# Designing a minibinder against coatomer subunit epsilon

The target is coatomer subunit epsilon from Endopterygota.

Target sequence: MGGEKLQDAYYIYQELVDKYGSTPLLLNGQAVTFMGQGKYEEAEAALQEAIDKDAKYPDTLVNMIWLNRHLGKSEIANRYLSQLRDTHSEHPYIKELDQKLDEFRHICKQYLPSRQTIEE

Starting binder: SNEKYFALLEMFLDEARETLEEEAKEEGYSPKEIEAILDAFDAIAEEIIDEAKREGIKSFSDLEKMIDKAIDKLKPMIKRFFQ

Here is the predicted structure of the unmutated complex.
């Protein structure tokens, strides 16, 4: 997203927050705008406020995963992924991820030869 | 946004890497053998990530296709690596 479009998005979200308050939906929109601008501290603050208002809002969990992976904080990102799996097991992102990981595990089981070369 | 799909692709690749490591350990491979196949995994994962950066992941369907492509590239590597 170009810098001018990110600036427009920033003002649009601010106007909506002024009108409706800081809902999880709007906070997530602000966070995505901040991340596009490279303003990662501001994005984290917006997402934390979204967590405070609704700790289970799926967009917040997804955006926290993205932010923390971008910052190299893999342990924190994995915690949010676990939370998304626990609270939104039917979420399309979780279903796709887990289905494909299961497929890949089956491939590993099928095609890795056993290293047990000496048995009775 | 499109960036969340990229994060999901990265998470798939990270967890797939862990899955390969776990399955190789269960089959009795040595730490050196595991390191070697994970290096091959990483090379393919880097290729997939670079493609995703160039093309963008603009929809859930695009994400599904990128994950399928990753699996399609990883499968023949796994089949032949220790043979």
């Amino acid at each position: 997203m170009g810098g001018e479009k990110l600036q427009d998005a920033y003002y649009i979200y601010q106007e909506l927050v002024d009108k409706y308050g800081s809902t999880p939906l709007l906070l997530n929109g602000q966070a995505v705008t901040f991340m596009g601008q490279g303003k990662y501290e501001e994005a984290e603050a917006a997402l934390q406020e979204a967590i405070d208002k609704d700790a289970k809002y799926p967009d917040t969990l997804v955006n926290m995963i993205w932010l923390n992976r971008h910052l190299g904080k893999s342990e924190i990102a994995n915690r949010y992924l676990s939370q998304l799996r626990d609270t939104h097991s039917e979420h399309p992102y979780i279903k796709e991820l887990d289905q494909k990981l299961d497929e890949f595990r089956h491939i590993c089981k099928q095609y890795l030869p056993s290293r047990q070369t000496i048995e009775e | 946004s499109n960036e969340k799909y990229f994060a999901l692709l990265e998470m798939f690749l990270d967890e797939a890497r862990e899955t390969l490591e776990e399955e190789a350990k269960e089959e009795g491979y040595s730490p050196k053998e595991i390191e070697a196949i994970l290096d091959a995994f990483d090379a393919i994962a880097e290729e997939i990530i670079d493609e995703a950066k160039r093309e963008g992941i603009k929809s859930f369907s695009d994400l599904e296709k990128m994950i399928d492509k990753a699996i399609d590239k990883l499968k023949p590597m796994i089949k032949r690596f220790f043979q």

All structures and changes in binding here come from prediction, with nothing measured.

1. The first trial puts tyrosine in place of the binder's Lys4, phenylalanine in place of Glu23 and leucine in place of Lys75. On the target, Lys4 hydrogen-bonds to Tyr93, Glu23 forms salt bridges with Arg105 and Lys109, and Lys75 lies against Ile107 and Tyr111. With these replacements, the binder is predicted to grip far worse. Tyr4 shifts to the target's Val62 and Asn63, and Leu75 keeps the old partners. Phe23 still packs but cannot pair with positive charges, which may explain part of the loss.

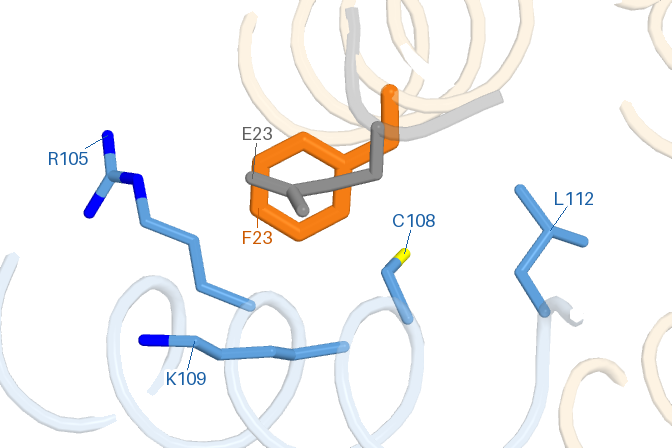
Phenylalanine in place of Glu23 beside Arg105, Cys108, Lys109 and Leu112, with the old side chain gray, the new one orange and target residues blue. The close-ups each come from a single predicted structure, whose polar contacts are dashed; the discussion ignores those that don't recur across predictions.

2. Next come asparagine in place of Tyr5, alanine in place of Glu27 and valine in place of Phe82. The old residues respectively touch the target's Tyr93, make a backbone hydrogen bond with its Arg115 and touch its Leu112. Predicted affinity improves over the starting design, and all three replacements carry forward as the current lead. Asn5 hydrogen-bonds to Tyr93, Ala27 keeps the backbone bond, and Val82 reaches the target's Pro113 as well as Leu112. Smaller side chains may fit more comfortably here, though none can be credited individually.

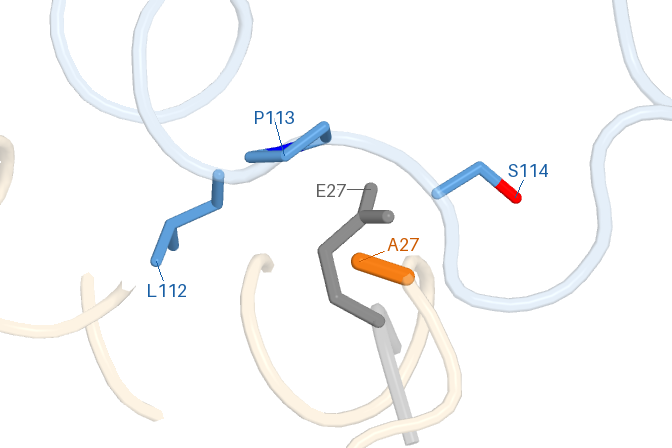
Alanine in place of Glu27, near the target's Leu112, Pro113 and Ser114.

3. This trial puts tyrosine in place of Asp68, which pairs with the target's Lys100 but sits near its negatively charged Glu103. Modeling suggests that the binder retains its affinity, and the current lead stands. Tyr68 finds no lasting contact. Losing an attraction and a repulsion together may roughly cancel out.

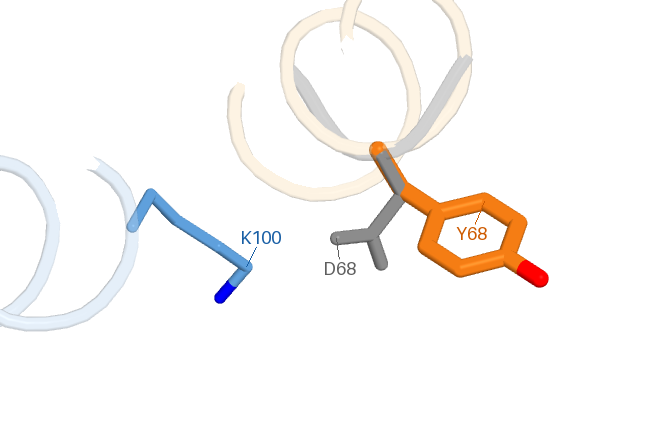
Tyrosine in place of Asp68, with the target's Lys100.

4. Serine goes in place of Thr19, a first-helix residue resting against the target's Phe104 and Arg105. With this replacement, the complex is expected to be less stable. Ser19 hydrogen-bonds to Arg105 but no longer packs against either residue. Threonine's methyl group seems to be worth more here than the new polar bond.

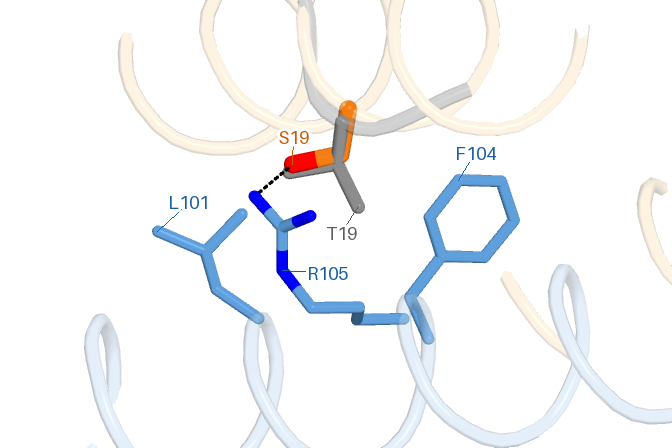
Serine in place of Thr19, beside the target's Leu101, Phe104 and Arg105.

5. In the second helix, leucine goes in place of Phe41, which only grazes the target's Phe104. The modeled binder grips about as well as before, so the current lead is unchanged. Leu41 makes equally marginal contact, suggesting that the interface gets little from an aromatic ring here.

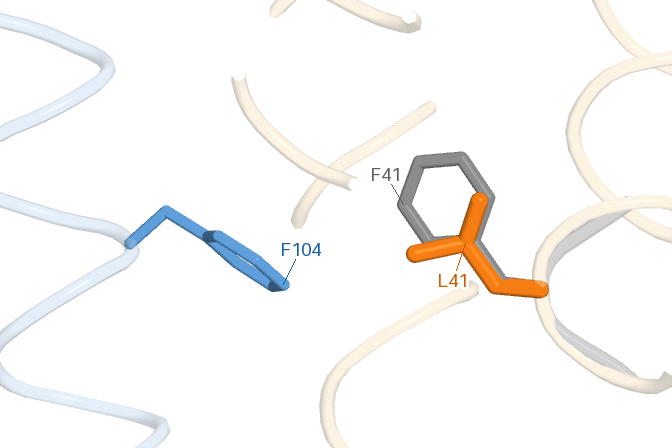
Leucine in place of Phe41, near the target's Phe104.

6. Phenylalanine goes in place of Tyr29, a loop residue lying against the target's Leu112 and Arg115. Predicted affinity holds level, and the current lead stays. Phe29 keeps both partners, although the binder's Ala27 loses its backbone bond to Arg115. The tyrosine hydroxyl appears dispensable when the ring remains.

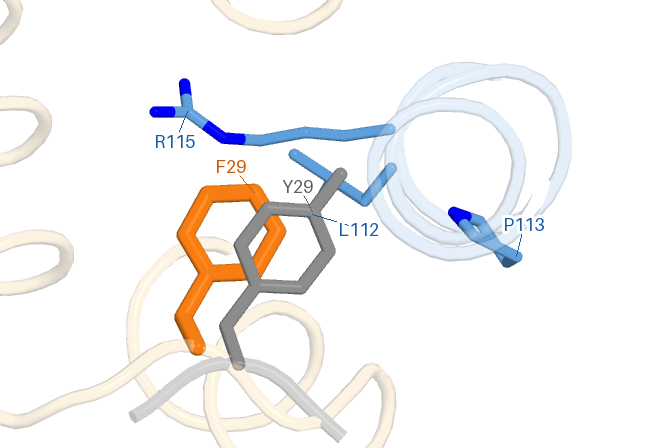
Phenylalanine in place of Tyr29, with the target's Leu112, Pro113 and Arg115.

7. This trial combines lysine in place of Leu8, isoleucine in place of Leu74 and arginine in place of Lys79. On the target, Leu8 touches Tyr93 and Leu97, Leu74 touches Phe104, and Lys79 touches Tyr111. Modeling suggests a large loss of affinity. Ile74 and Arg79 keep their partners, but Lys8 lets go of Leu97. Putting a charge into a hydrophobic patch is the likeliest cause, though it is not tested alone.

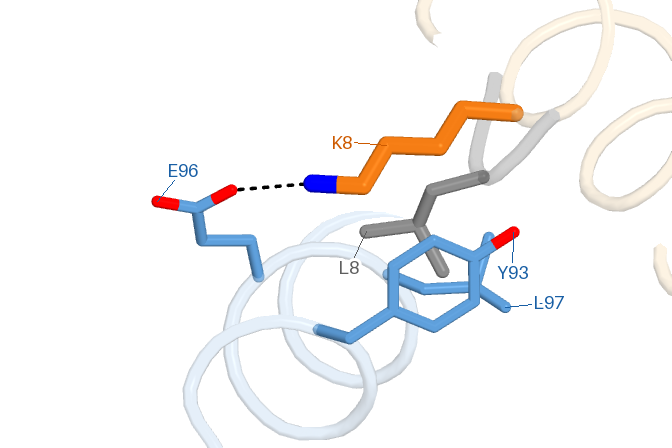
Lysine in place of Leu8, near the target's Tyr93, Glu96 and Leu97.

8. Now glutamine goes in place of Ala27, lysine in place of Leu63 and isoleucine in place of Asp68. These residues engage the target's Arg115 backbone, Tyr93 and Lys100, respectively. The resulting complex is expected to be less stable. Gln27 keeps the backbone bond and adds the target's Ser114, Lys63 trades Tyr93 for Glu96, and Ile68 hardly reaches Lys100. The binder's Asn5 also loses its bonds to Tyr93. Since Asp68 was replaceable in trial 3, a weakened hold on Tyr93 is the more plausible explanation.

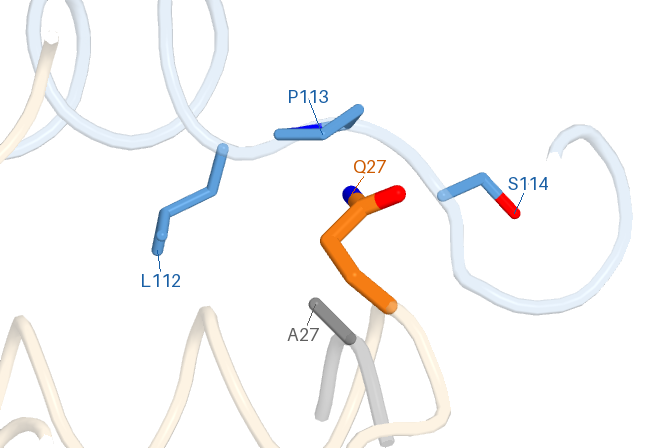
Glutamine in place of Ala27, beside the target's Leu112, Pro113 and Ser114.

9. The replacements are isoleucine in place of Leu20, asparagine in place of Glu64 and proline in place of Val82. On the target, Leu20 meets Phe104 and Cys108, Glu64 lies against the like-charged Glu96, and Val82 covers Leu112 and Pro113. This binder is predicted to grip much worse. Ile20 and Asn64 keep their partners, while Pro82 leaves its own and just brushes the target's Arg115. Proline may distort the end of the third helix, though the other replacements could contribute.

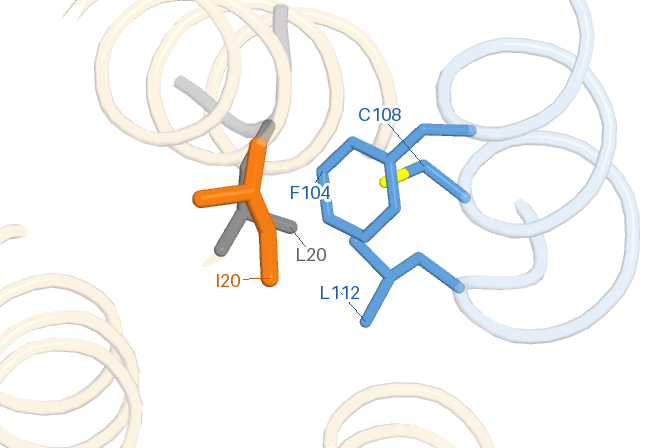
Isoleucine in place of Leu20, with the target's Phe104, Cys108 and Leu112.

10. Along the first helix, methionine goes in place of Glu3, isoleucine in place of Glu10 and tyrosine in place of Asp14. Glu3 rests on the target's Trp66, while the other two form salt bridges with its Arg69. Computed affinity falls far below the current lead's. Met3 moves to the target's Asp59, Ile10 skims Val62 and Ile65, and Tyr14 packs against Ile65, Arg69 and Leu81. Arg69 has lost both acidic partners, and the new packing apparently cannot compensate.

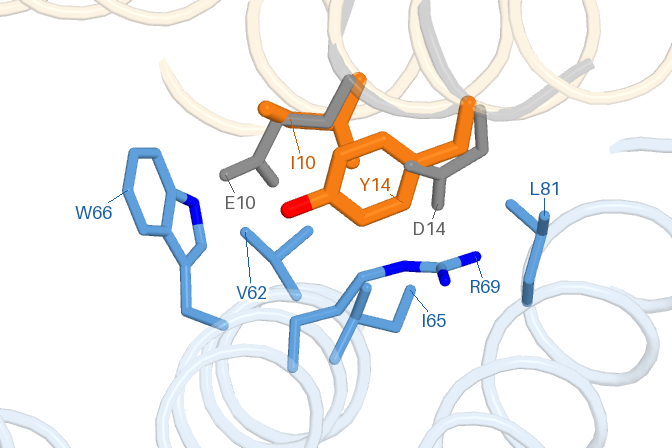
Tyrosine in place of Asp14 and isoleucine in place of Glu10, with the old binder overlaid on the new pose, near the target's Val62, Ile65, Trp66, Arg69 and Leu81.

11. Next are tyrosine in place of Met11, isoleucine in place of Ala27 and alanine in place of Glu33. Met11 nestles among the target's Ile65, Arg69, Asn78 and Leu81, while Ala27 and Glu33 hold its Arg115 by a backbone bond and a salt bridge. Modeling suggests that affinity drops sharply. Tyr11 keeps Leu81 but turns toward the target's Leu97 and Arg85, Ile27 packs on its Leu112 and Pro113, and both links to Arg115 disappear. Either the rigid ring at position 11 or those lost links could be responsible.

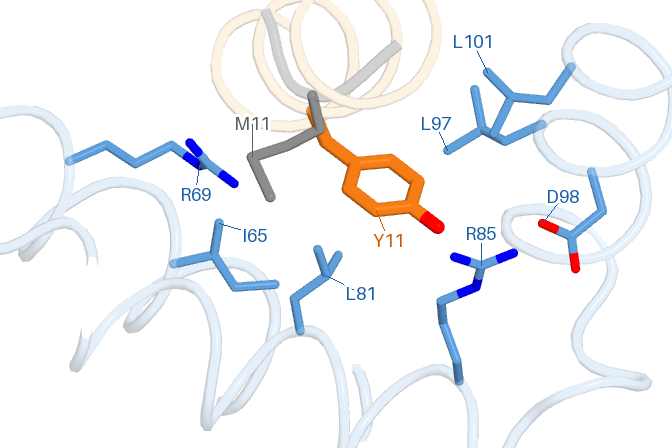
Tyrosine in place of Met11, among the target's Ile65, Arg69, Leu81, Arg85 and Leu97.

12. This trial puts glutamate in place of Leu8, aspartate in place of Glu10 and isoleucine in place of Phe12. On the target, Leu8 touches Tyr93 and Leu97, Glu10 pairs with Arg69, and Phe12 spans Leu97, Lys100 and Leu101. The complex is expected to be far less stable. Asp10 preserves the salt bridge, but Glu8 has no persistent partner and Ile12 reaches only Leu97. Thinner hydrophobic packing probably accounts for the loss.

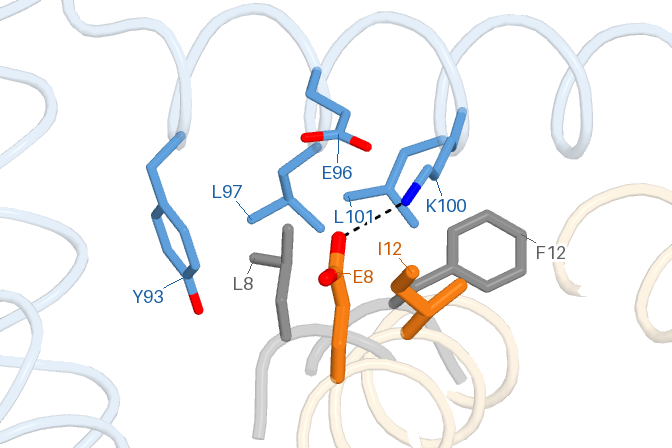
Isoleucine in place of Phe12 and glutamate in place of Leu8, near the target's Tyr93, Glu96, Leu97, Lys100 and Leu101.

13. Lysine goes in place of Glu15, isoleucine in place of Phe41 and glutamine in place of Leu63. Glu15 pairs with the target's Arg85 and touches Leu101, Phe41 grazes its Phe104, and Leu63 rests on its Tyr93. The modeled binder grips worse. Lys15 gives up the salt bridge and, despite a hydrogen bond to the target's Asn78, brings positive charge near its Arg69. Ile41 stays peripheral and Gln63 loses contact. Both the charge reversal and the lost leucine are plausible causes.

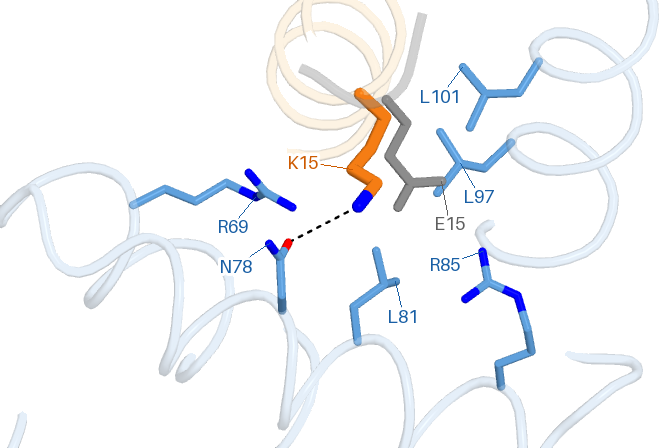
Lysine in place of Glu15, with the target's Arg69, Asn78, Leu81, Arg85 and Leu101.

14. Here alanine goes in place of Leu8, tryptophan in place of Phe12 and serine in place of Phe41. Leu8 and Phe12 share the target's Leu97, and Phe41 sits at the edge of its Phe104. Predicted affinity is greatly diminished. Trp12 keeps the old partners, adds Phe104 and hydrogen-bonds to the Leu97 backbone, but Ala8 no longer reaches Leu97 and Ser41 loses touch. The larger ring may shift the binder, or the smaller residues may leave gaps; this trial cannot separate the two.

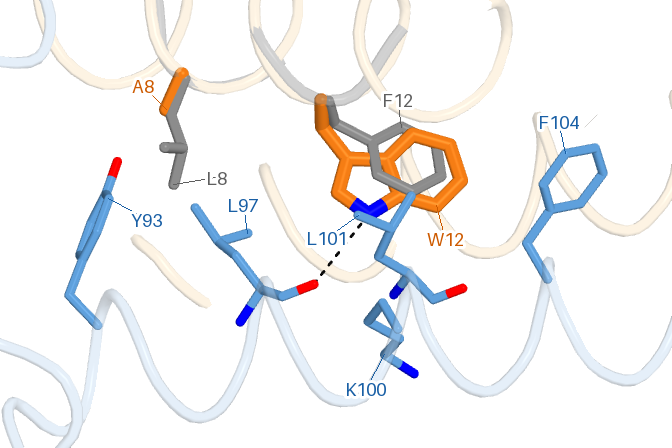
Tryptophan in place of Phe12 and alanine in place of Leu8, with the old binder overlaid on the new pose, near the target's Tyr93, Leu97, Lys100, Leu101 and Phe104.

15. Asparagine goes in place of Phe12, whose ring lies across the target's Leu97, Lys100 and Leu101. Modeling suggests that the binder loses a great deal of affinity. Asn12 hydrogen-bonds to the Leu97 backbone but supplies none of the former packing. This lone replacement points to Phe12 as an anchor, probably because its ring covers a nonpolar surface that a small amide cannot.

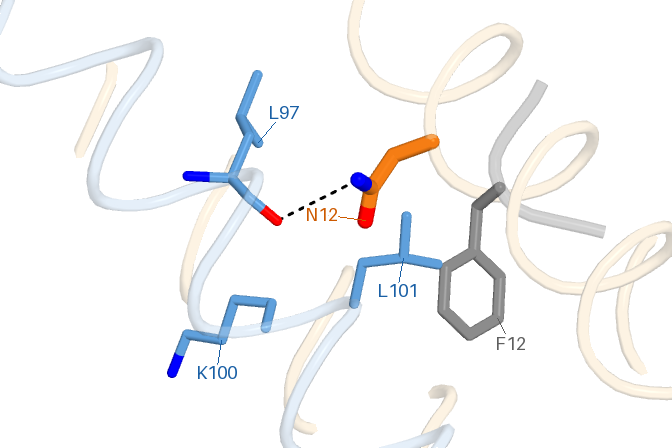
Asparagine in place of Phe12, beside the target's Leu97, Lys100 and Leu101.

16. Methionine goes in place of Ala7, a first-helix residue touching the target's Trp66. With this replacement, the complex is expected to be more stable, and the design becomes the current lead. Met7 keeps Trp66 and extends to the target's Ile65 and Arg69. Its long, flexible, nonpolar side chain likely fills space that alanine leaves empty.

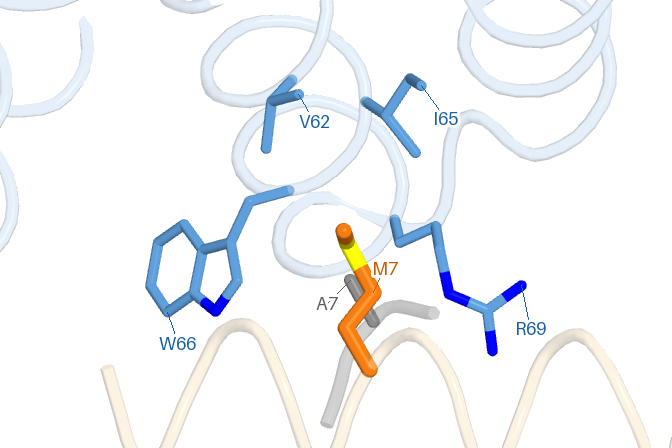
Methionine in place of Ala7, with the target's Val62, Ile65, Trp66 and Arg69.

17. The third helix receives glutamine in place of Glu64, asparagine in place of Asp68 and methionine in place of Lys75. On the target, Glu64 abuts Glu96, Asp68 pairs with Lys100 near Glu96 and Glu103, and Lys75 lies on Ile107 and Tyr111. The binder is predicted to grip about the same, so the current lead stands. Gln64 hydrogen-bonds to Glu96, Asn68 does likewise with Lys100, and Met75 keeps the packing. Relief from repulsion may offset the lost salt bridge.

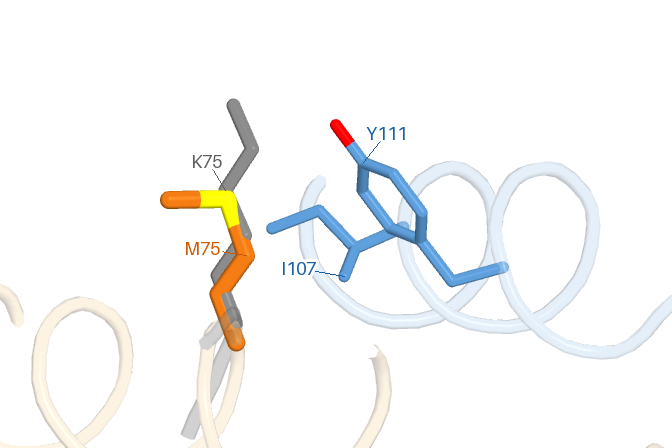
Methionine in place of Lys75, against the target's Ile107 and Tyr111.

18. Glutamate goes in place of Asp14, which forms a salt bridge with the target's Arg69. Computed affinity is retained, and the current lead stays. Glu14 makes the same bridge, suggesting that either acid can reach the flexible arginine.

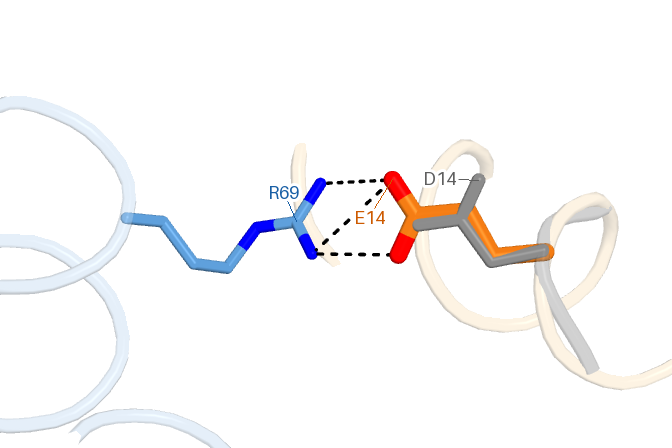
Glutamate in place of Asp14, with the target's Arg69.

The best design overall comes from trial 16 and carries Asn5, Met7, Ala27 and Val82. It is predicted to bind far better than the starting design, and its modeled interface is a confident one.

Final binder: SNEKNFMLLEMFLDEARETLEEEAKEAGYSPKEIEAILDAFDAIAEEIIDEAKREGIKSFSDLEKMIDKAIDKLKPMIKRFVQ

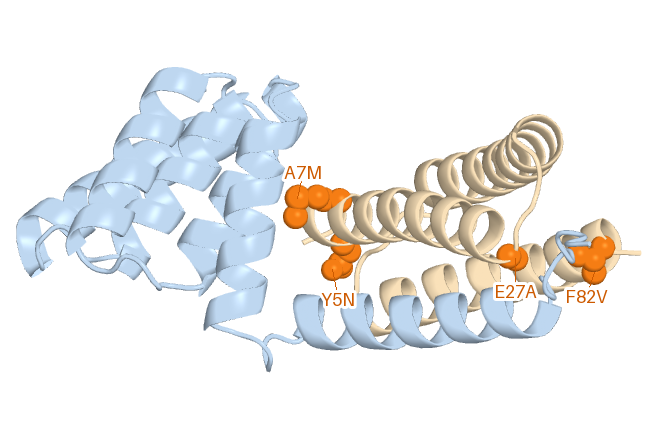
The final complex, with the target pale blue, the binder pale orange and side chains that differ from the start shown as orange spheres.

The predictions favor a nonpolar stripe along the binder's first helix. The clearest evidence comes from single replacements: methionine at position 7 against the target's Ile65, Trp66 and Arg69, phenylalanine at 12 over its Leu97, Lys100 and Leu101, and threonine at 19 against its Phe104 and Arg105. Combined trials also support keeping the binder's Leu8, Met11 and Leu63.

Around that stripe, the models favor acids facing the target's positive charges: binder positions 10 and 14 for Arg69, 15 for Arg85, 23 for Arg105 and Lys109, and 33 for Arg115. These preferences are less certain because those acids are only ever removed alongside other changes. The binder's Asn5, Ala27 and Val82 are favored as a group, while positions 29, 41 and 68 tolerate the single replacements tried.

The predictions argue against charged or small side chains at position 8, a positive charge at 15 and, more tentatively, proline at 82. Above all, they disfavor trading nonpolar packing for a hydrogen bond at positions 12 and 19.